# A minibinder against a Streptosporangiales phosphatase-family protein

## The starting design

The target is a protein-tyrosine phosphatase family protein from Streptosporangiales, possibly a single domain of it, and the binder is a 78-residue minibinder. All structures and binding effects described here come from computation, not experiment.

Target sequence: MGSPSPPSSITAGNGTLSTYRRPRLKALPGLRDSGVTHVVTLLSQQEGARQLGSAVKAAGLEWTWIPLPNAGPPSPEHDHHLGASLMQLAGILRDGGHILLHCSAGIHRTGMFTYALLRFTGMTAADATSSLQQVSADFLANVGDDRLTWANRLYATWRG

Starting binder: QPPPNKGEKDDLKDFLLDQLFLIFEDQVEGFDENSPKYKKARKEFDDLFKALYDAGKSEEEIKKEMLIFLEKVKKKLQ

The two are predicted to dock like this:
Amino acid sequence: MGSPSPPSSITAGNGTLSTYRRPRLKALPGLRDSGVTHVVTLLSQQEGARQLGSAVKAAGLEWTWIPLPNAGPPSPEHDHHLGASLMQLAGILRDGGHILLHCSAGIHRTGMFTYALLRFTGMTAADATSSLQQVSADFLANVGDDRLTWANRLYATWRG
Amino acid sequence: QPPPNKGEKDDLKDFLLDQLFLIFEDQVEGFDENSPKYKKARKEFDDLFKALYDAGKSEEEIKKEMLIFLEKVKKKLQ
């Protein structure tokens, strides 16, 4: 992967969060063997999410589909759905699950959602930022201030 | 055609970078994205994309030029 180095695992809650590019269908059994329990796909339908999801399920992995329409911050009209989705994922981590979170390149959408999820597990902004920096020098930088601002606003709104 | 905005630029780059990775994964046995060969190709990819973007090229023109670059990379690996 050009942007992220080989997937790094972040400990979050009682579980593990790994980030990656679009997995090849042939690699899915290897993901389960490595300990992944849940695959979260941020691809749109047009990017082939349904075909991937069918293969994920066939490989014995849990699949969650959260289509992000583009690499930019989502509009506020999606706050309720995305907040509920992030709470669900935080629950998986609390319960000791291992999530593989991915989009196409594993950079912008994946980085943004990684940060948002860490906030939803209760990490401060500083700790979540530090966690992204530890993945790679460029991982946080590629997310950018606009996406971090989006994630922080969403968490603040959700927390109430 | 206007140049892409930041979101469109990021979308286009992500799509094209996925293609670069797939070319290497398909053509290079035991592919390691930390290899010098991949790192060189990735730097050339990033430099060309930035040059086209900074030159004000449209999304279609950037895509066309970058696909030509990717085909050249593929041929060198074959």

The binder lays its first helix across a site made largely of target loops. Near one end, binder K6 and D10 form salt bridges with target D146 and R147. In the middle, binder D11 meets target N70 and A71, and binder D14 meets target A105 and H108. Further along, binder D18, F21, L22 and E25 face the target's arginines R21, R22 and R24.

Each candidate is made from the running best, initially this design.

## Acidic residues of helix 1

The first candidate combines D11->E and E25->H. Binder D11 rests on target N70 and A71, hydrogen-bonding to the A71 backbone, while binder E25 pairs with target R24. Against the running best, the variant is predicted to bind far more weakly. No reliable pose emerges. A lost salt bridge or the longer acid at position 11 could be responsible.

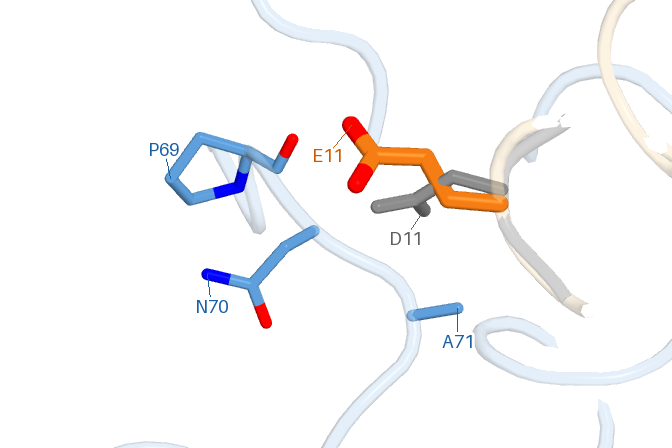
D11->E beside target P69, N70 and A71, with the old side chain gray, the new one orange and target residues blue. Dashes in these pictures mark polar contacts in a single prediction; only those that persist from model to model count as bonds in the text.

Next come D10->K and F21->V. Binder D10 lies against target H108 and pairs with R147, and binder F21 leans on target R21. The binder's modelled grip loosens greatly, and its placement becomes uncertain. Lysine would face R147 with a like charge, and valine offers less surface than phenylalanine, so either may contribute.

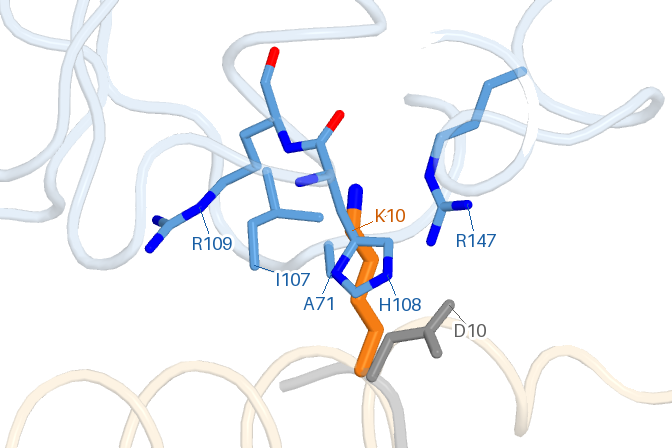
D10->K, overlaid on the earlier pose, with target A71, I107, H108, R109 and R147.

D10->V alone replaces the same partner of target H108 and R147. The computed outcome is strongly negative for binding, again without a dependable pose. Since valine merely removes the charge rather than reversing it, the carboxylate's pairing with R147 probably helps anchor the helix.

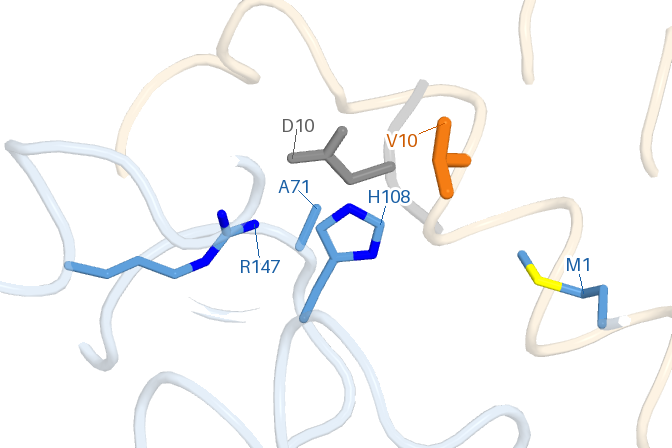
D10->V with target M1, A71, H108 and R147.

## Helix 1 from the N70–G72 loop to the arginines

G7->I is paired with K75->L. Binder G7 only grazes target A71, and binder K75, in helix 3, has no persistent target contact. This variant is predicted to bind more tightly and becomes the running best. Binder I7 now rests on target N70 and G72, while L75 stays off the interface. Filling the space beside glycine is the likelier explanation, though the changes are not separated.

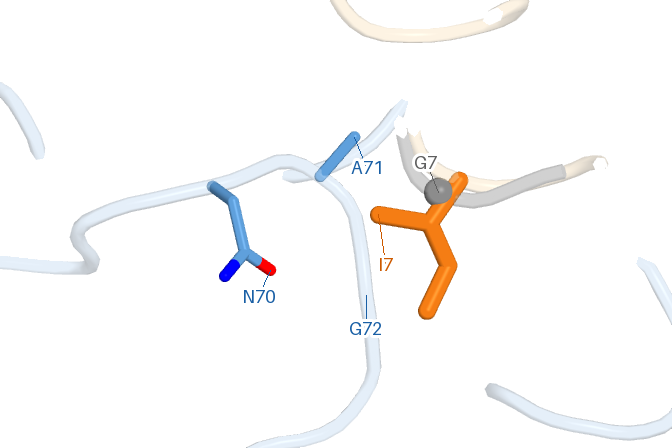
G7->I with target N70, A71 and G72.

The next candidate carries K6->Q, D11->Q and D14->N. Binder K6 pairs with target D146 but sits near the like-charged R147. Binder D11 contacts target N70 and A71, and binder D14 touches target A105 and hydrogen-bonds to H108. The predicted grip is much looser, with no trustworthy pose. Neutral amides may be poor substitutes for these charges, but no single change can be blamed.

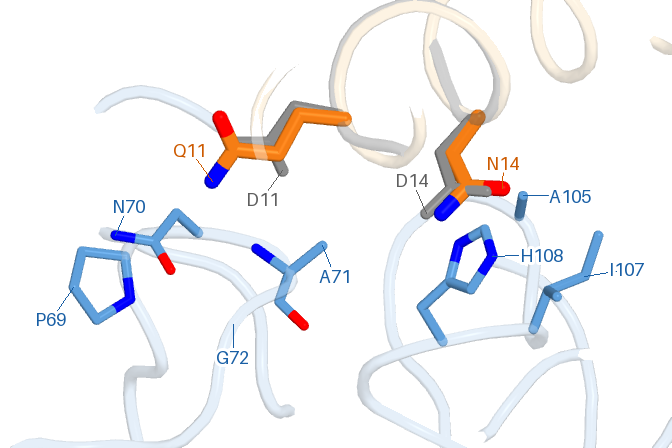
D14->N and D11->Q, overlaid on the earlier pose, with target P69, N70, A71, G72, A105, I107 and H108.

I7->L exchanges the binder residue resting on target N70 and G72 for its isomer. The computed effect on binding is negative. L7 contacts target N70 and A71 instead, and binder L17 and D18 pick up target A105 and S104. Those gains do not compensate, suggesting that isoleucine, which branches closer to the backbone, fits this loop better.

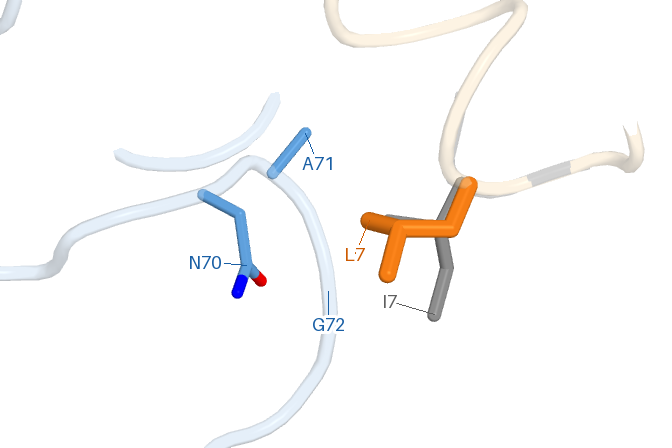
I7->L with target N70, A71 and G72.

I7->L is then combined with F31->V and R42->Q. Besides binder I7 on target N70 and G72, these replace binder F31, a loop residue without steady target contact, and R42, which brushes target I107 from helix 2. The variant is expected to bind more weakly than the running best. L7 again settles on target N70 and A71, and neither V31 nor Q42 engages. Binder D18 gains target S104, while binder L22 leaves target R24. The leucine alone could account for the decline.

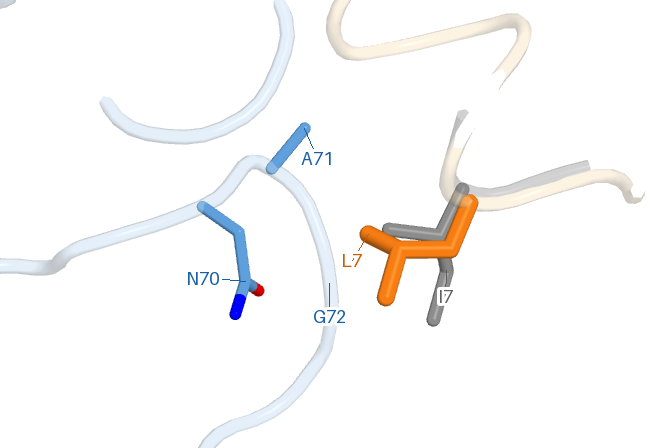
I7->L in the triple variant, with target N70, A71 and G72.

D10->L and F21->D replace the binder's partner for target H108 and R147 and its ring against target R21. The modelled grip slackens sharply, leaving no credible pose. Although D21 could in principle pair with arginine, it does not rescue a binder lacking D10. This fits a need for the acid at position 10.

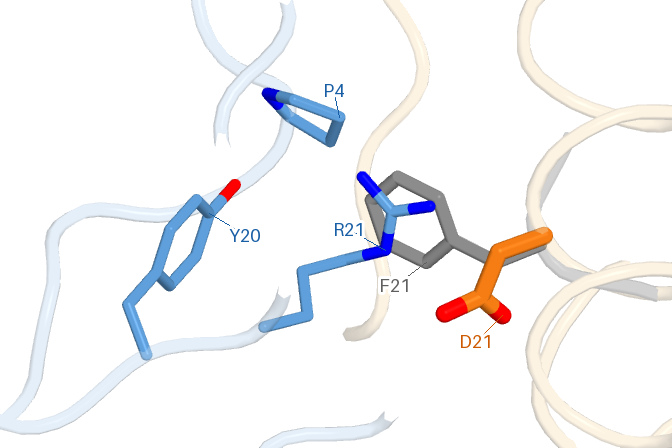
F21->D, overlaid on the earlier pose, with target P4, Y20 and R21.

## The binder loop and the middle of helix 1

F31->D puts a charge at a binder loop position with no lasting target contact. The computed outcome is roughly flat, and the change is not kept. D31 also stays clear of the target, but the pose shifts. Binder D10 gains a hydrogen bond to target H108, binder L17 and F21 reach target A105, and binder D18 loses its salt bridge to target R21. These effects may cancel.

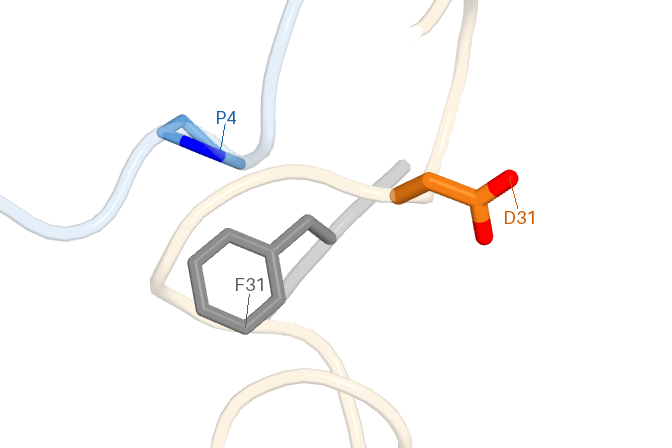
F31->D with target P4.

K6->A, D14->E and E33->D follow together. Binder K6 pairs with target D146, binder D14 contacts target A105 and H108, and binder E33 hydrogen-bonds to target S5. Predicted binding is far weaker than for the running best. A6 loses the salt bridge, yet E14 keeps its contacts and adds backbone hydrogen bonds to target A105 and H108. Binder D33 still bonds to target S5, and binder L17 gains target A105. The missing lysine is a plausible cause, but is not isolated.

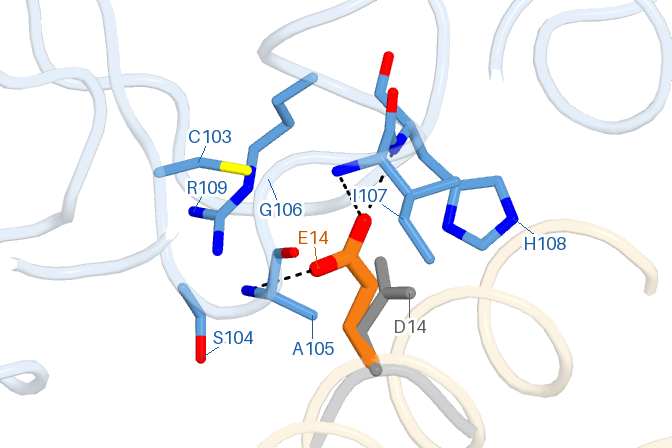
D14->E with target C103, S104, A105, G106, I107, H108 and R109.

L17->I and E33->R alter a binder residue that skims target I107 and the one bonded to target S5. The expected grip is greatly loosened. In a shifted pose, I17 presses on target I107, R33 bonds to the target T19 backbone, and binder F21 meets target Y20. Binder D18 and L22 lose target R22 and R24, respectively. Reversing a charge near the target's arginines may drive the displacement.

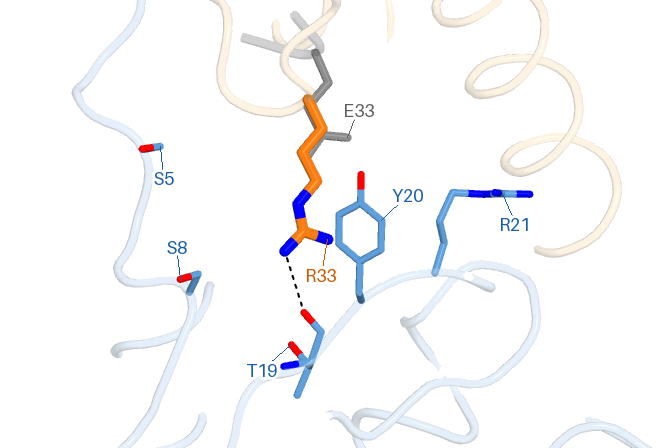
E33->R with target S5, S8, T19, Y20 and R21.

L17->I is also tried with D14->Y. Binder L17 lightly touches target I107, while binder D14 sits on target A105 and hydrogen-bonds to H108. The computed result is strongly unfavorable, with no well-defined pose. Tyrosine may be too bulky here, although I17 is common to this candidate and the preceding one and could contribute.

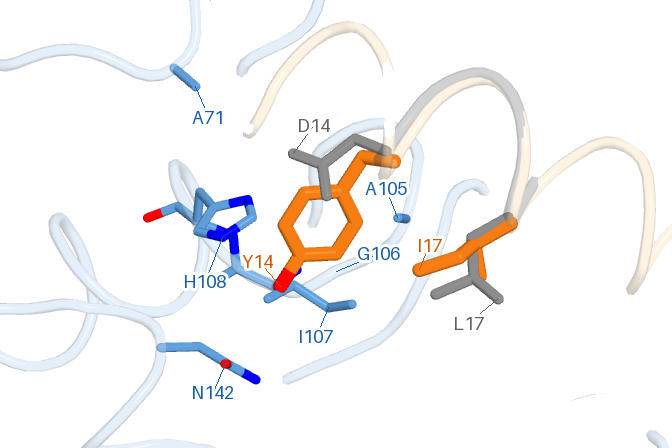
D14->Y and L17->I, overlaid on the earlier pose, with target A71, A105, G106, I107, H108 and N142.

E33->A trims the binder side chain that touches and hydrogen-bonds to target S5. The variant is predicted to bind more weakly. A33 hardly reaches S5, and binder D18 loses its salt bridge with target R22. The glutamate may therefore help hold this end of the binder in position.

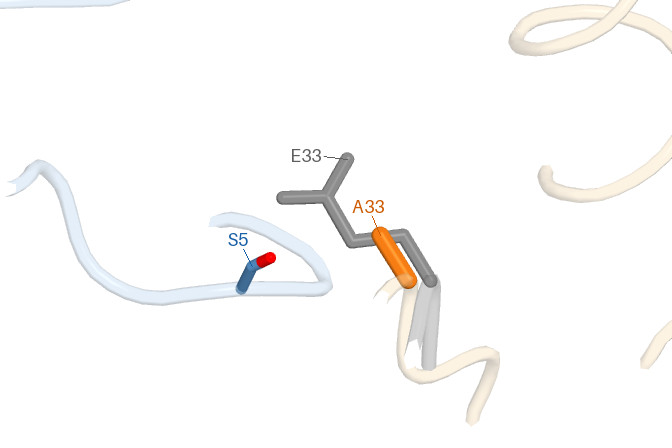
E33->A with target S5.

## The arginine patch and the N70–G72 loop

L22->K replaces the binder leucine lying against target R24. The modelled grip tightens, and this candidate becomes the running best. K22 itself makes no steady target contact. Binder E25 gains a salt bridge to target R21 as binder D18 loses its own, and binder L17 and D18 settle on target A105 and S104. Any benefit seems indirect, and the contacts do not fully explain it.

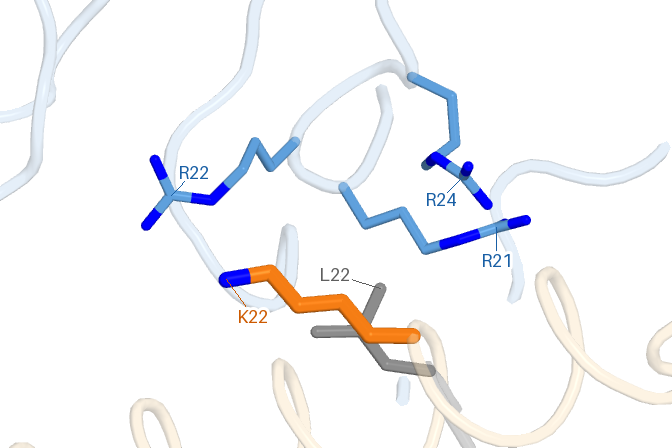
L22->K with target R21, R22 and R24.

I7->L now accompanies R42->K. Binder I7 covers target N70 and G72, and binder R42 just reaches target I107. The computed outcome is a large loss of binding. L7 contacts only target A71, which binder D11 no longer rests against. K42 does not engage, while binder N34 gains a hydrogen bond to target S5. Poorer leucine fit probably contributes, but the share due to K42 is unknown.

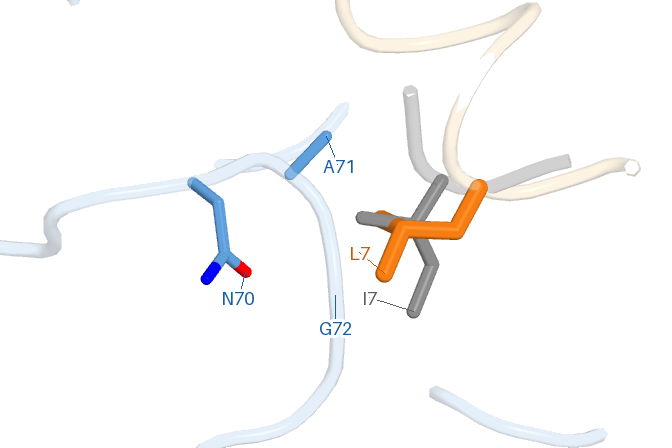
I7->L in the double variant, with target N70, A71 and G72.

E33->Q neutralizes a binder residue that, in the current running best, lies against target R21 and forms a salt bridge with it. Weaker binding is predicted for the variant. Q33 only grazes target S5, although binder D32 gains a hydrogen bond to S5 and binder R42 pairs with target D138. Glutamine is about the size of glutamate, so charge is probably what matters.

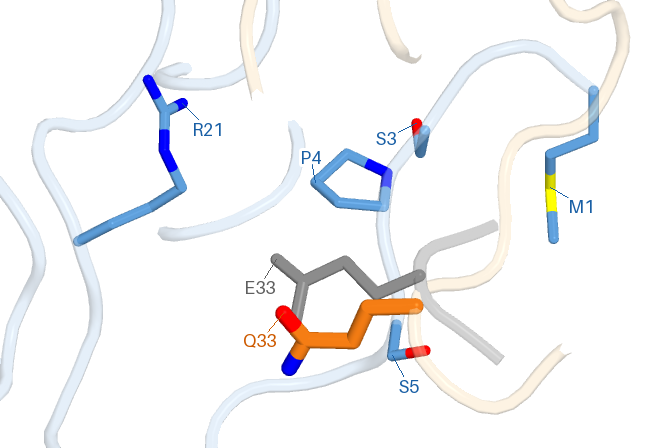
E33->Q with target M1, S3, P4, S5 and R21.

I7->A shrinks the binder side chain on target N70 and G72. The predicted grip loosens. A7 makes only glancing contact with target A71 and G72. Together with the leucine results, this suggests that the position needs both bulk and a suitable shape.

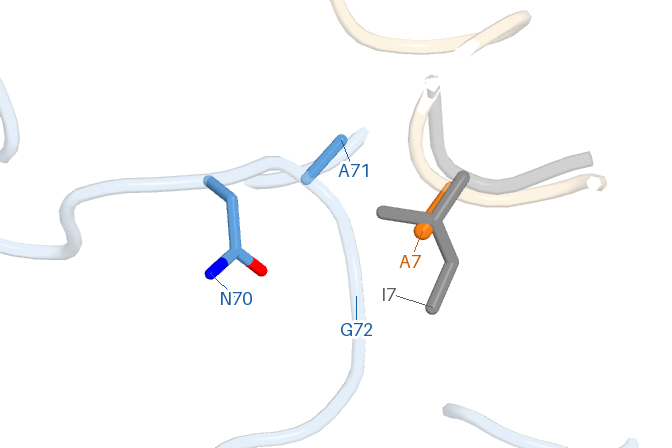
I7->A with target N70, A71 and G72.

D11->Y, K13->Y and D18->E are made together. Binder D11 contacts target N70 and A71, binder K13 has no steady partner, and binder D18 touches target S104 and pairs with target R22. The computed outcome is positive for binding, making this the running best. Y11 keeps N70 and A71, extends to target E47 and R109, and hydrogen-bonds to E47. Y13 brushes target I107 and H108. E18 retains both partners and lies more fully against R22, and binder F21 gains target A105. The broader reach of Y11 is an attractive explanation, but the credit cannot be divided.

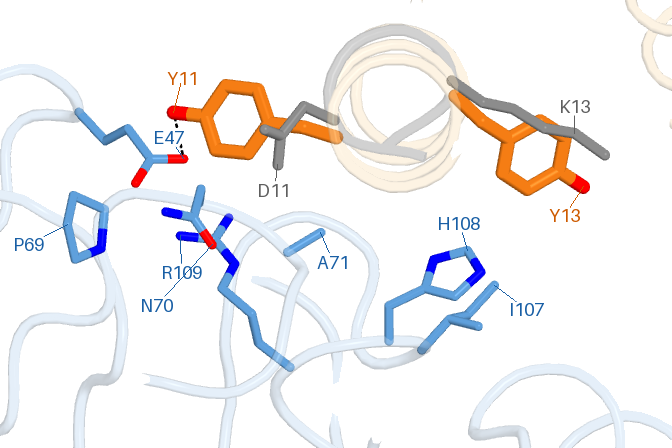
D11->Y and K13->Y with target E47, P69, N70, A71, I107, H108 and R109.

## The overall best

The overall best carries G7->I, D11->Y, K13->Y, D18->E, L22->K and K75->L. It is predicted to bind far better than the starting design, with a confidently modelled interface.

Final binder: QPPPNKIEKDYLYDFLLEQLFKIFEDQVEGFDENSPKYKKARKEFDDLFKALYDAGKSEEEIKKEMLIFLEKVKLKLQ

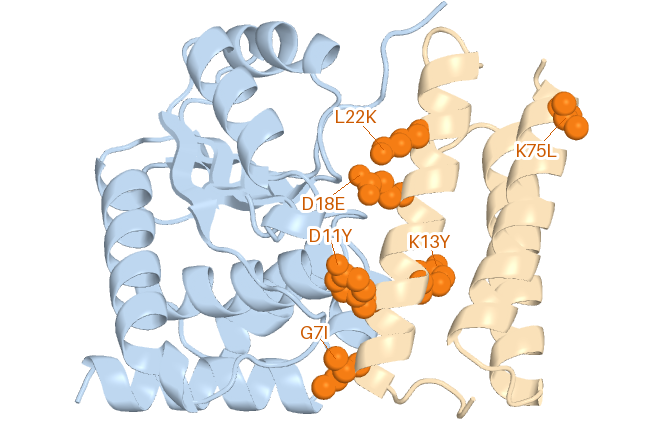
The final complex, with the target pale blue, the binder pale orange and side chains that differ from the start as orange spheres.

## What the target wants

The predictions favor a helix that combines matched charges with fitted nonpolar surfaces. The clearest preferences are aspartate at binder position 10, against target H108 and R147, and isoleucine at position 7, against target N70–G72. Binder K6, opposite target D146, and D14, on target A105 and H108, also appear worth keeping, though they are changed only in combinations.

Tyrosine at binder position 11, reaching target E47 and R109, is favored as a group with Y13 and E18. Binder L17 and F21 supply nonpolar contact with target A105. The target's R21, R22 and R24 are best met by acids, here binder E18, E25, D26 and E33. Even so, lysine is preferred to leucine at binder position 22, despite ending up near target R22.

The predictions argue against removing the charge from binder D10 or E33, and against leucine or alanine at position 7. They also caution against equating added contacts with stronger binding, since several candidates gain contacts and still fare worse.